The target is a MerR family transcriptional regulator from Hyphomicrobiales, or possibly one domain of it.

Target sequence: MYTPTFEDGLPTTDVVGLENRPHQIGELAEKFGITLRTIRFYEERGLIKPRRASARVRLYDLAEVGRLGLIVACRRYGLGVDEIADLLTVRDRDGIAAYRPHLIAALAARRDAMRTEIREAELRLADLDHWLGEIEQSL

Starting minibinder sequence: MTEEEREEKIEDIKSYIRAMIKRLKENPGSMSVTQLIASLLSLFDEYPPEIVIEAFKEVAKEEAAQ

This is the structural model for those sequences.
Amino acid sequence: MYTPTFEDGLPTTDVVGLENRPHQIGELAEKFGITLRTIRFYEERGLIKPRRASARVRLYDLAEVGRLGLIVACRRYGLGVDEIADLLTVRDRDGIAAYRPHLIAALAARRDAMRTEIREAELRLADLDHWLGEIEQSL
Amino acid sequence: MTEEEREEKIEDIKSYIRAMIKRLKENPGSMSVTQLIASLLSLFDEYPPEIVIEAFKEVAKEEAAQ
């Protein structure tokens, strides 16, 4: 499993495991373990903006590779596409310092939601164990 | 779909195939047979079979010319 580190709010190429040069979409799909369609969807939503090398070839520079890494990480932890778009708008407009508190708040909210989900699952498991015990005793 | 759109999709698929080939050459055993099959099947889920096949043919030709 690949987990990017954030340097200035973006993963580095060393952590992503990609050479320090612009990349085509298929290289990114392979490295991040996502589909070509998923990357094209993020592009269509304006989250990433490749440069055209020709009519048919799109290149993602290191900054765009970093943005994709951030998007992938946020999606893994359940942030919505619109939520990520808002975060990136703040970053683009006001810089990394302005966006970092919003990212932290969003991720902290996901952490708290996950903790609640775990607690609820533990309660359901305890209920299941009890029912199984009753069934087994009645045999 | 336009011929331009078709060629763009072929190039996207080719870049993915090349990346898989590079991974297999540089890190033998980094991808199980199951992972390889799933990756290939995902291409057919996302694109018309004829453009996936064309992309594979073009990459195979590129590899043979090396």

All structures and outcomes here are computed predictions, and none has been measured in an experiment.

## Step 1: Asp12→Ile

Asp12→Ile, in the binder's first helix, gives a large predicted loss against the starting design, our first incumbent. Asp12 packs against the target's Ile25 and forms salt bridges with its Arg40 and Arg58, whereas the variant cannot be placed reliably on the target. Isoleucine might suit Ile25, but it probably leaves the two arginines short of a countercharge.

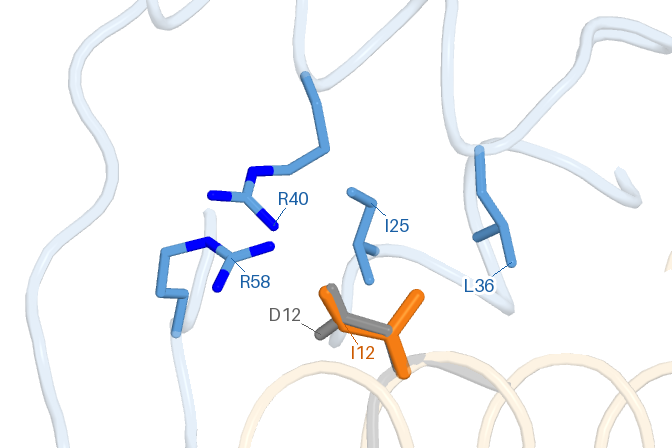
Asp12→Ile laid onto the incumbent's pose near target Ile25, Leu36, Arg40 and Arg58, with the old side chain gray, the new one orange and target residues blue. Each close-up shows one of several predicted models, with close polar atoms joined by dashes; the description keeps to bonds found in a majority of the models.

## Step 2: Arg23→His

Arg23→His is predicted to impair binding severely. Farther along the first helix, Arg23 lies against the target's Glu30 and pairs with its charge. Histidine is shorter and mostly neutral, so it is unlikely to keep that salt bridge, which may be why no trustworthy complex emerges.

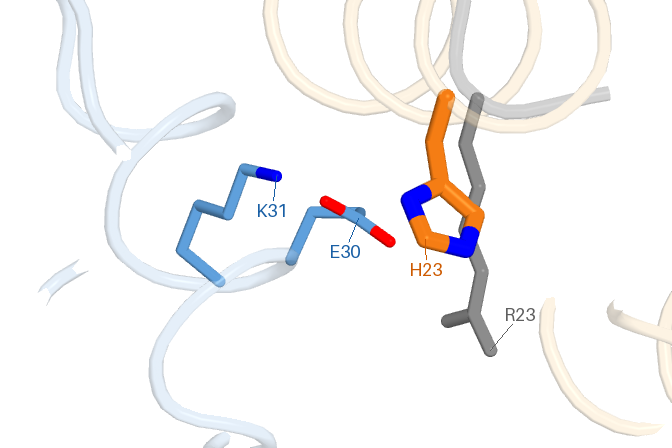
Arg23→His laid onto the incumbent's pose, with target Glu30 and Lys31.

## Step 3: Glu4→Lys

With Glu4→Lys, the predicted loss is large. Glu4, near the binder's N-terminus, only grazes the target's Ala55, so its contacts do not explain why the variant's docking becomes uncertain. One possibility is that a positive charge is unwelcome near this arginine-rich part of the target.

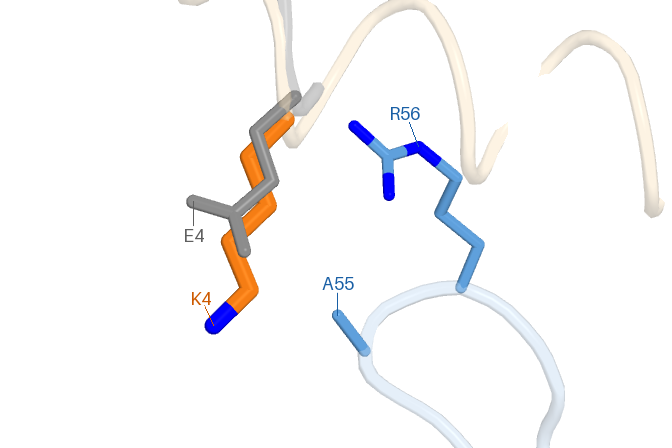
Glu4→Lys laid onto the incumbent's pose, with target Ala55 and Arg56.

## Step 4: Glu46→Gln

Glu46→Gln brings a steep predicted loss. From the second helix, Glu46 packs against the target's Thr35 and Arg37 and hydrogen bonds to both, including to the Arg37 backbone. Glutamine has nearly the same shape, yet yields no dependable binding mode. This suggests that the site depends on the carboxylate, a charged group whose two oxygens both accept hydrogen bonds.

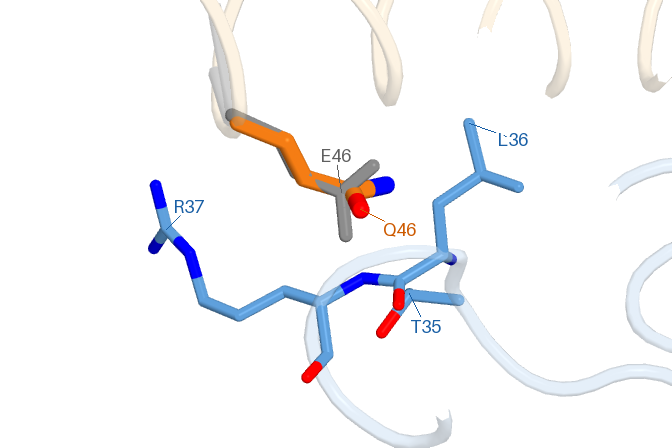
Glu46→Gln laid onto the incumbent's pose, with target Thr35, Leu36 and Arg37.

## Step 5: Glu46→Asn

Glu46→Asn is also predicted to impair binding greatly. Asparagine removes the charge and shortens the side chain, and the model again cannot settle on a complex. A neutral amide of either length seems a poor substitute beside the target's Thr35 and Arg37.

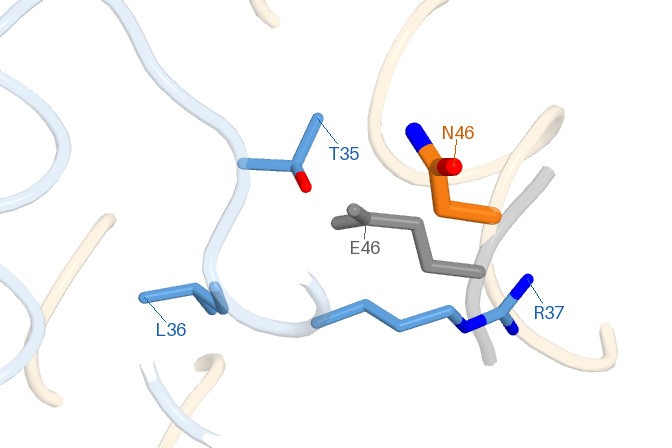
Glu46→Asn, with target Thr35, Leu36 and Arg37.

## Step 6: Glu7→Ala + Asp12→Ser

Together, Glu7→Ala + Asp12→Ser produce a large predicted loss. The pair removes two acids from the first helix: Glu7, which forms a salt bridge with the target's Arg56, and Asp12, which bridges to its Arg40 and Arg58. The variant's placement is unreliable. Step 1 makes Asp12 a suspect, but this step cannot separate the two edits.

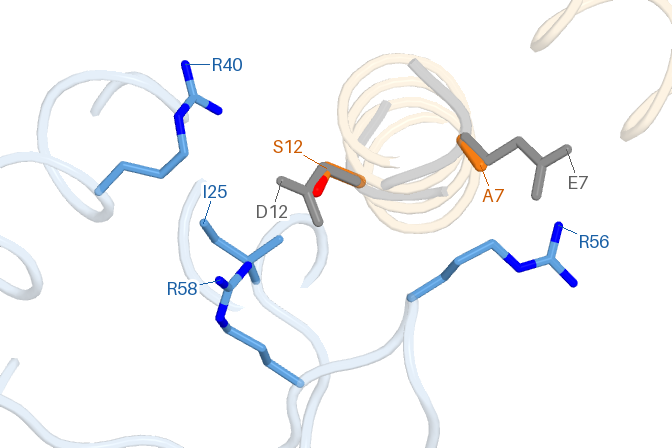
Glu7→Ala + Asp12→Ser, with target Ile25, Arg40, Arg56 and Arg58.

## Step 7: Arg18→Lys + Glu46→Phe

Arg18→Lys + Glu46→Phe is predicted to impair binding. Arg18 only brushes the target's Gln24, and Lys18 makes no lasting contact. Phe46 still packs against the target's Arg37, but gives up the hydrogen bonds and the Thr35 contact. The binder's Glu11 also loses its hydrogen bond to Gln24. The missing polar contacts are a plausible cause, though neither edit is isolated.

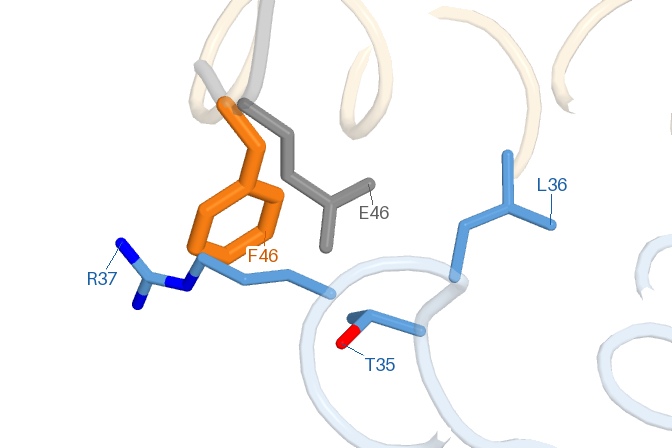
Glu46→Phe, with target Thr35, Leu36 and Arg37.

## Step 8: Glu7→Ser

Glu7→Ser leaves predicted binding about the same, and the incumbent stays. Serine still rests against the target's Arg56, without the salt bridge. That charge pair thus appears dispensable, which points further toward Asp12 as the cause in step 6, although serine and alanine need not behave alike.

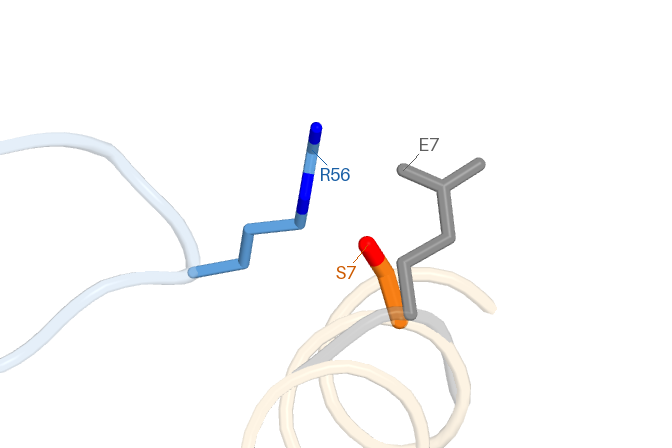
Glu7→Ser, with target Arg56.

## Step 9: Tyr16→Leu + Lys61→Glu

A large predicted loss follows Tyr16→Leu + Lys61→Glu. In the first helix, Tyr16 spreads across the target's Gly26, Ala29, Glu30 and Leu36, while Lys61, in the third helix, has no persistent target contact. The variant finds no convincing fit. Leucine may be unable to cover the surface that the ring does, but the charge reversal at 61 could also contribute.

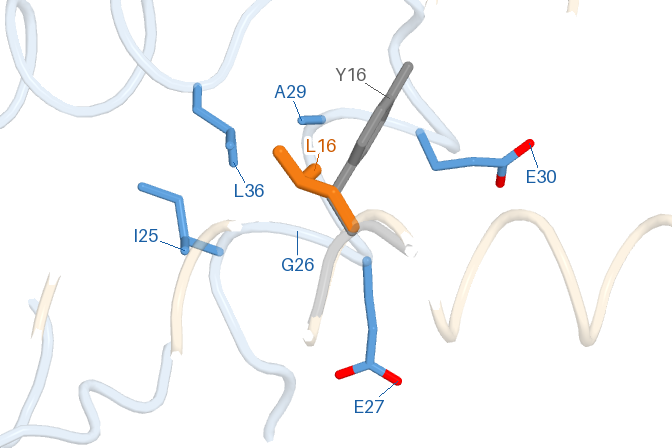
Tyr16→Leu laid onto the incumbent's pose, with target Ile25, Gly26, Glu27, Ala29, Glu30 and Leu36.

## Step 10: Lys9→Tyr

Lys9→Tyr gives a predicted gain and becomes the incumbent. Lys9, in the first helix, has no stable contact with the target, whereas Tyr9 packs against its Arg40. Aromatic rings often lie favorably against arginine's flat, charged end. The edit also removes a positive charge near that arginine, and either effect could account for the gain.

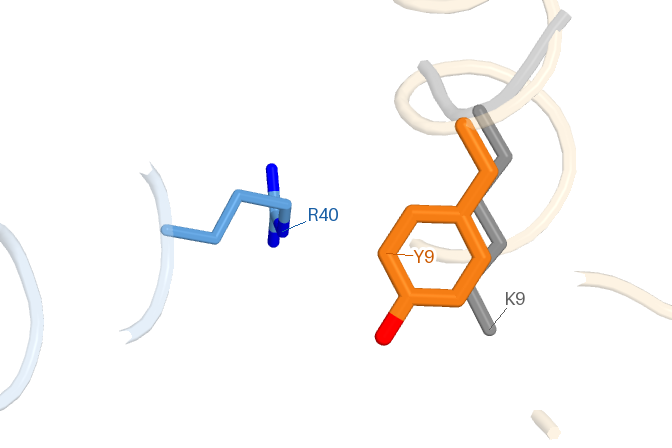
Lys9→Tyr, with target Arg40.

## Step 11: Asp45→Glu

Asp45→Glu makes no appreciable difference to predicted binding and is not kept. Asp45, in the second helix, makes no regular contact with the target, and the longer glutamate just reaches its Arg37. Such a glancing touch seems to add little, even between opposite charges.

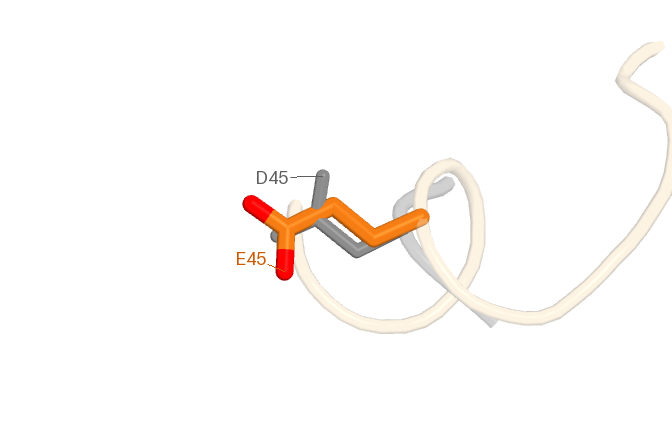
Asp45→Glu, with no target residue close enough to be drawn.

## Step 12: Glu8→Arg + Met20→Ala

Glu8→Arg + Met20→Ala is predicted to impair binding heavily. In the incumbent's first helix, Glu8 forms salt bridges with the target's Arg40, Arg52 and Arg58, while Met20 lightly touches its Glu30. No credible complex is found for the variant. Repulsion from placing an arginine among those arginines is the likelier explanation, though shortening Met20 may matter too.

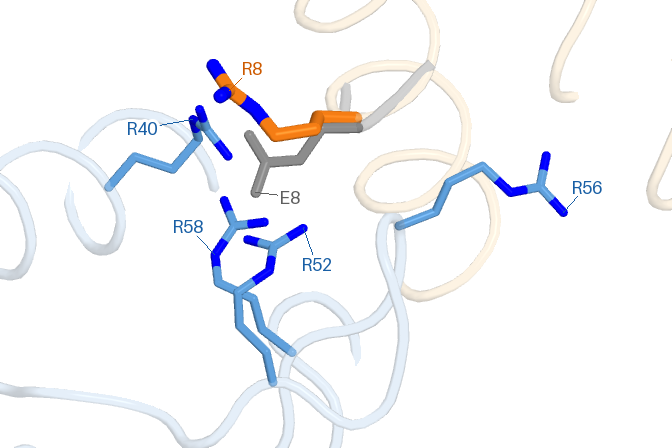
Glu8→Arg, with target Arg40, Arg52, Arg56 and Arg58.

## Step 13: Leu36→Phe + Lys61→Glu

Leu36→Phe + Lys61→Glu is predicted to improve binding, and both edits join Tyr9 in the new incumbent. Neither binder position, 36 in the second helix or 61 in the third, holds a contact with the target before or after. The difference appears at Glu46, which gains a hydrogen bond to the backbone of the target's Leu36 and recovers one to the backbone of Arg37.

The effect is presumably indirect, perhaps through helix packing or a more negative overall charge, and neither edit can take the credit alone. Since Glu61 is tolerated here, Tyr16→Leu becomes the likelier cause of the loss in step 9.

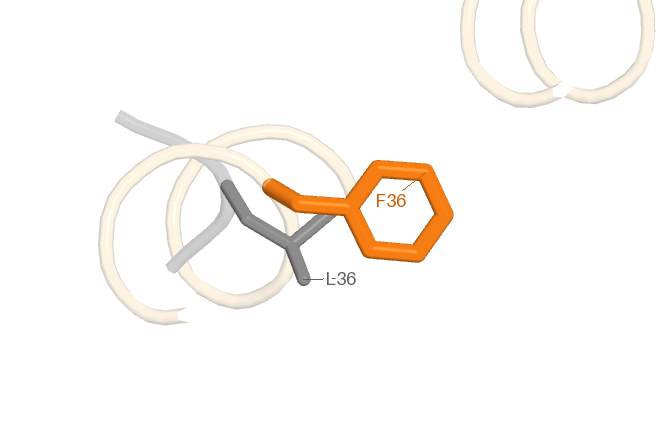
Leu36→Phe in the binder, with no target residue close enough to be drawn.

## Step 14: Glu8→Asp + Tyr16→Ile

For Glu8→Asp + Tyr16→Ile, the result is a large predicted loss. The shorter Asp8 keeps the salt bridge to the target's Arg52 but loses Arg58. Ile16 still packs against the target's Gly26 and Leu36, but no longer against Ala29 or Glu30. The binder's Arg23 also stops packing on Glu30, and Glu46 loses two hydrogen bonds involving backbone. Both edits preserve charge or hydrophobicity while sacrificing reach, and either or both may be responsible.

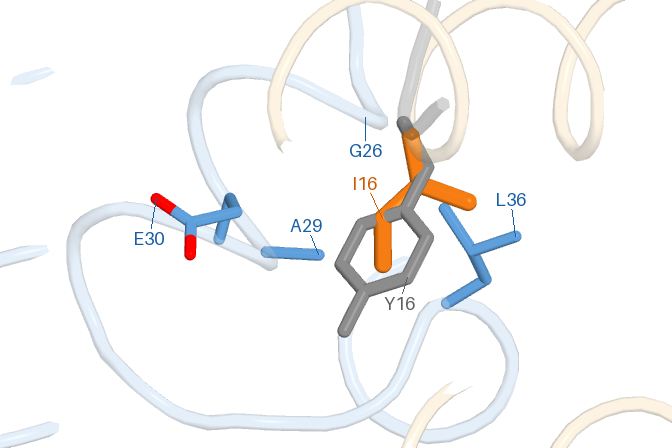
Tyr16→Ile, with target Gly26, Ala29, Glu30 and Leu36.

## Step 15: Glu7→Arg + Ala19→Gly

Glu7→Arg + Ala19→Gly leads to a major predicted loss. In this incumbent, Glu7 packs against the target's Arg56 and hydrogen bonds to it through the binder's backbone, while Ala19 fits against the target's Glu27 and Glu30. The variant's position on the target is unresolved. Although serine is tolerated at 7, arginine could repel Arg56. Glycine, for its part, removes a packing methyl group and tends to destabilize helices, so both edits are suspect.

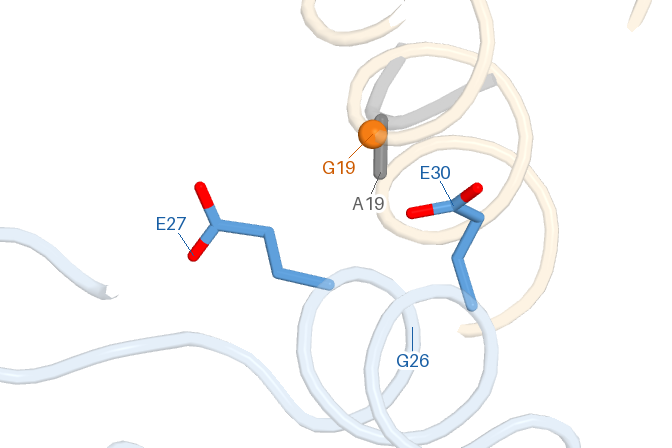
Ala19→Gly, with target Gly26, Glu27 and Glu30.

## Step 16: Tyr16→Ala

On its own, Tyr16→Ala is predicted to impair binding sharply. Alanine retains the contact with the target's Leu36 but leaves Gly26, Ala29 and Glu30. Elsewhere, the binder's Met20 stops packing on Glu30, and its Glu58 loses a salt bridge to the target's Arg56. A hydrogen bond gained between Glu46 and the target's Thr35 does not compensate. This edit isolates position 16 and, consistent with the leucine and isoleucine variants, suggests that the patch needs the ring's broad coverage.

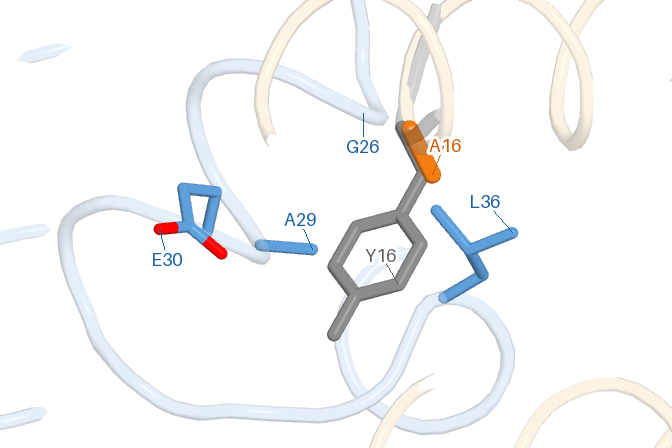
Tyr16→Ala, with target Gly26, Ala29, Glu30 and Leu36.

## Step 17: Glu11→Asp

The edit Glu11→Asp yields a predicted loss. Glu11, in the first helix, hydrogen bonds to the target's Gln24 and packs against its Arg56 and Val57. Asp11 trades all of this for a salt bridge to Arg56. The binder's Glu58 loses its own bridge to Arg56, and Glu8 stops packing on the target's Arg58, although the binder's Lys14 no longer sits near the like-charged Arg56. Glutamate's extra length seems to be worth more than the new charge pair.

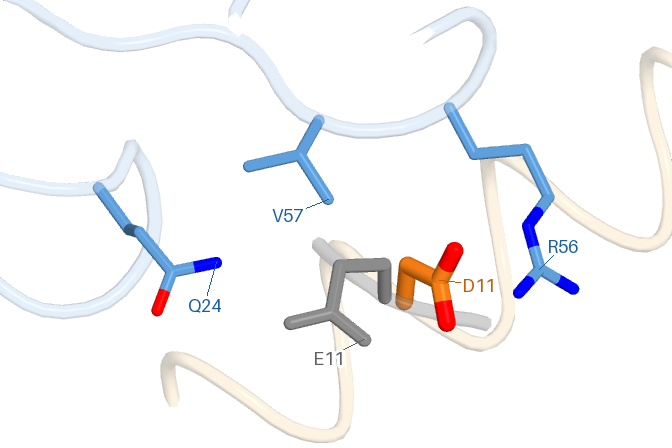
Glu11→Asp, with target Gln24, Arg56 and Val57.

## Step 18: Glu46→Tyr

Glu46→Tyr is predicted to impair binding. Like phenylalanine in step 7, tyrosine packs against the target's Arg37 but loses the Thr35 contact and the hydrogen bonds, here to Leu36 and Arg37. Both aromatic variants suffer less than the amide variants do against their respective incumbents. Packing a ring on Arg37 may therefore partly offset the missing carboxylate.

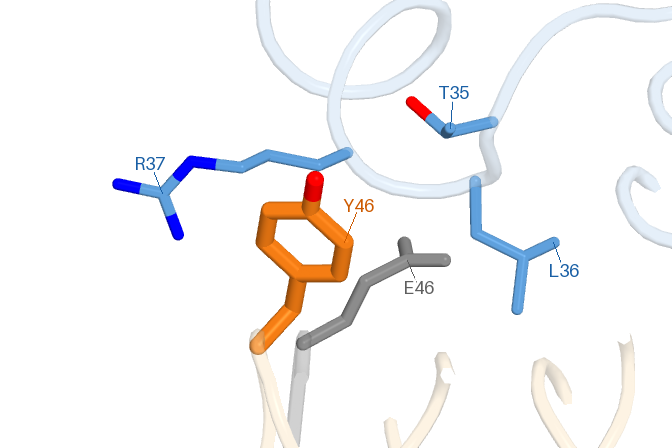
Glu46→Tyr, with target Thr35, Leu36 and Arg37.

## Step 19: Asp12→Val

Asp12→Val causes a large predicted loss. In the incumbent, Asp12 packs against the target's Ile25 and forms a salt bridge with its Arg58, and with valine the model loses confidence in the complex. Valine is close to aspartate in size, so, alongside the isoleucine and serine variants, it suggests that the negative charge is what matters.

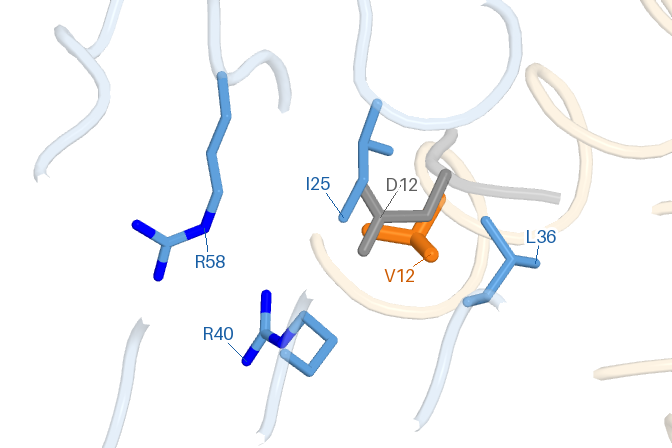
Asp12→Val, with target Ile25, Leu36, Arg40 and Arg58.

## What this target wants

The best design is the incumbent from step 13, carrying Lys9→Tyr + Leu36→Phe + Lys61→Glu. Its interface is modelled with confidence, and its predicted gain over the start is large.

Final sequence: MTEEEREEYIEDIKSYIRAMIKRLKENPGSMSVTQFIASLLSLFDEYPPEIVIEAFKEVAEEEAAQ

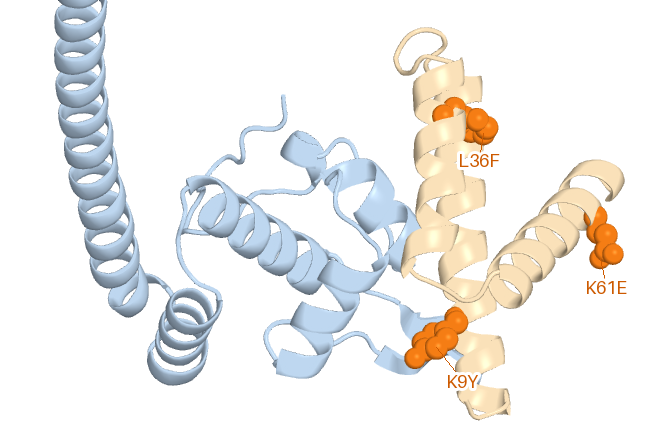
The final complex, with the target pale blue, the binder pale orange and the side chains that differ from the start as orange spheres.

The predictions favor a first helix whose charges complement the target's. Toward its N-terminal end, the binder's Asp12 pairs with the target's Arg58, and Glu8 with Arg52 and Arg58, though Glu8 is only ever edited in combination. Glu11 appears to need its full length to span the target's Gln24, Arg56 and Val57. At the other end, the preference reverses, with the binder's Arg23 meeting the target's Glu30.

Packing along that helix favors tyrosine at 9, against the target's Arg40, and at 16, across its Gly26, Ala29, Glu30 and Leu36. On the second helix, glutamate at 46 outperforms every replacement tried, probably because it accepts hydrogen bonds from the backbone of the target's Leu36 and Arg37. The binder's Phe36 and Glu61 are favored as a pair without directly contacting the target, while position 7 tolerates serine and position 45 either acid.

The predictions argue against removing the charge at binder positions 12, 23 or 46, shortening Glu11 or shrinking Tyr16. They also disfavor lysine at 4 and, less certainly because those edits come in pairs, arginine at 7 or 8 and glycine at 19.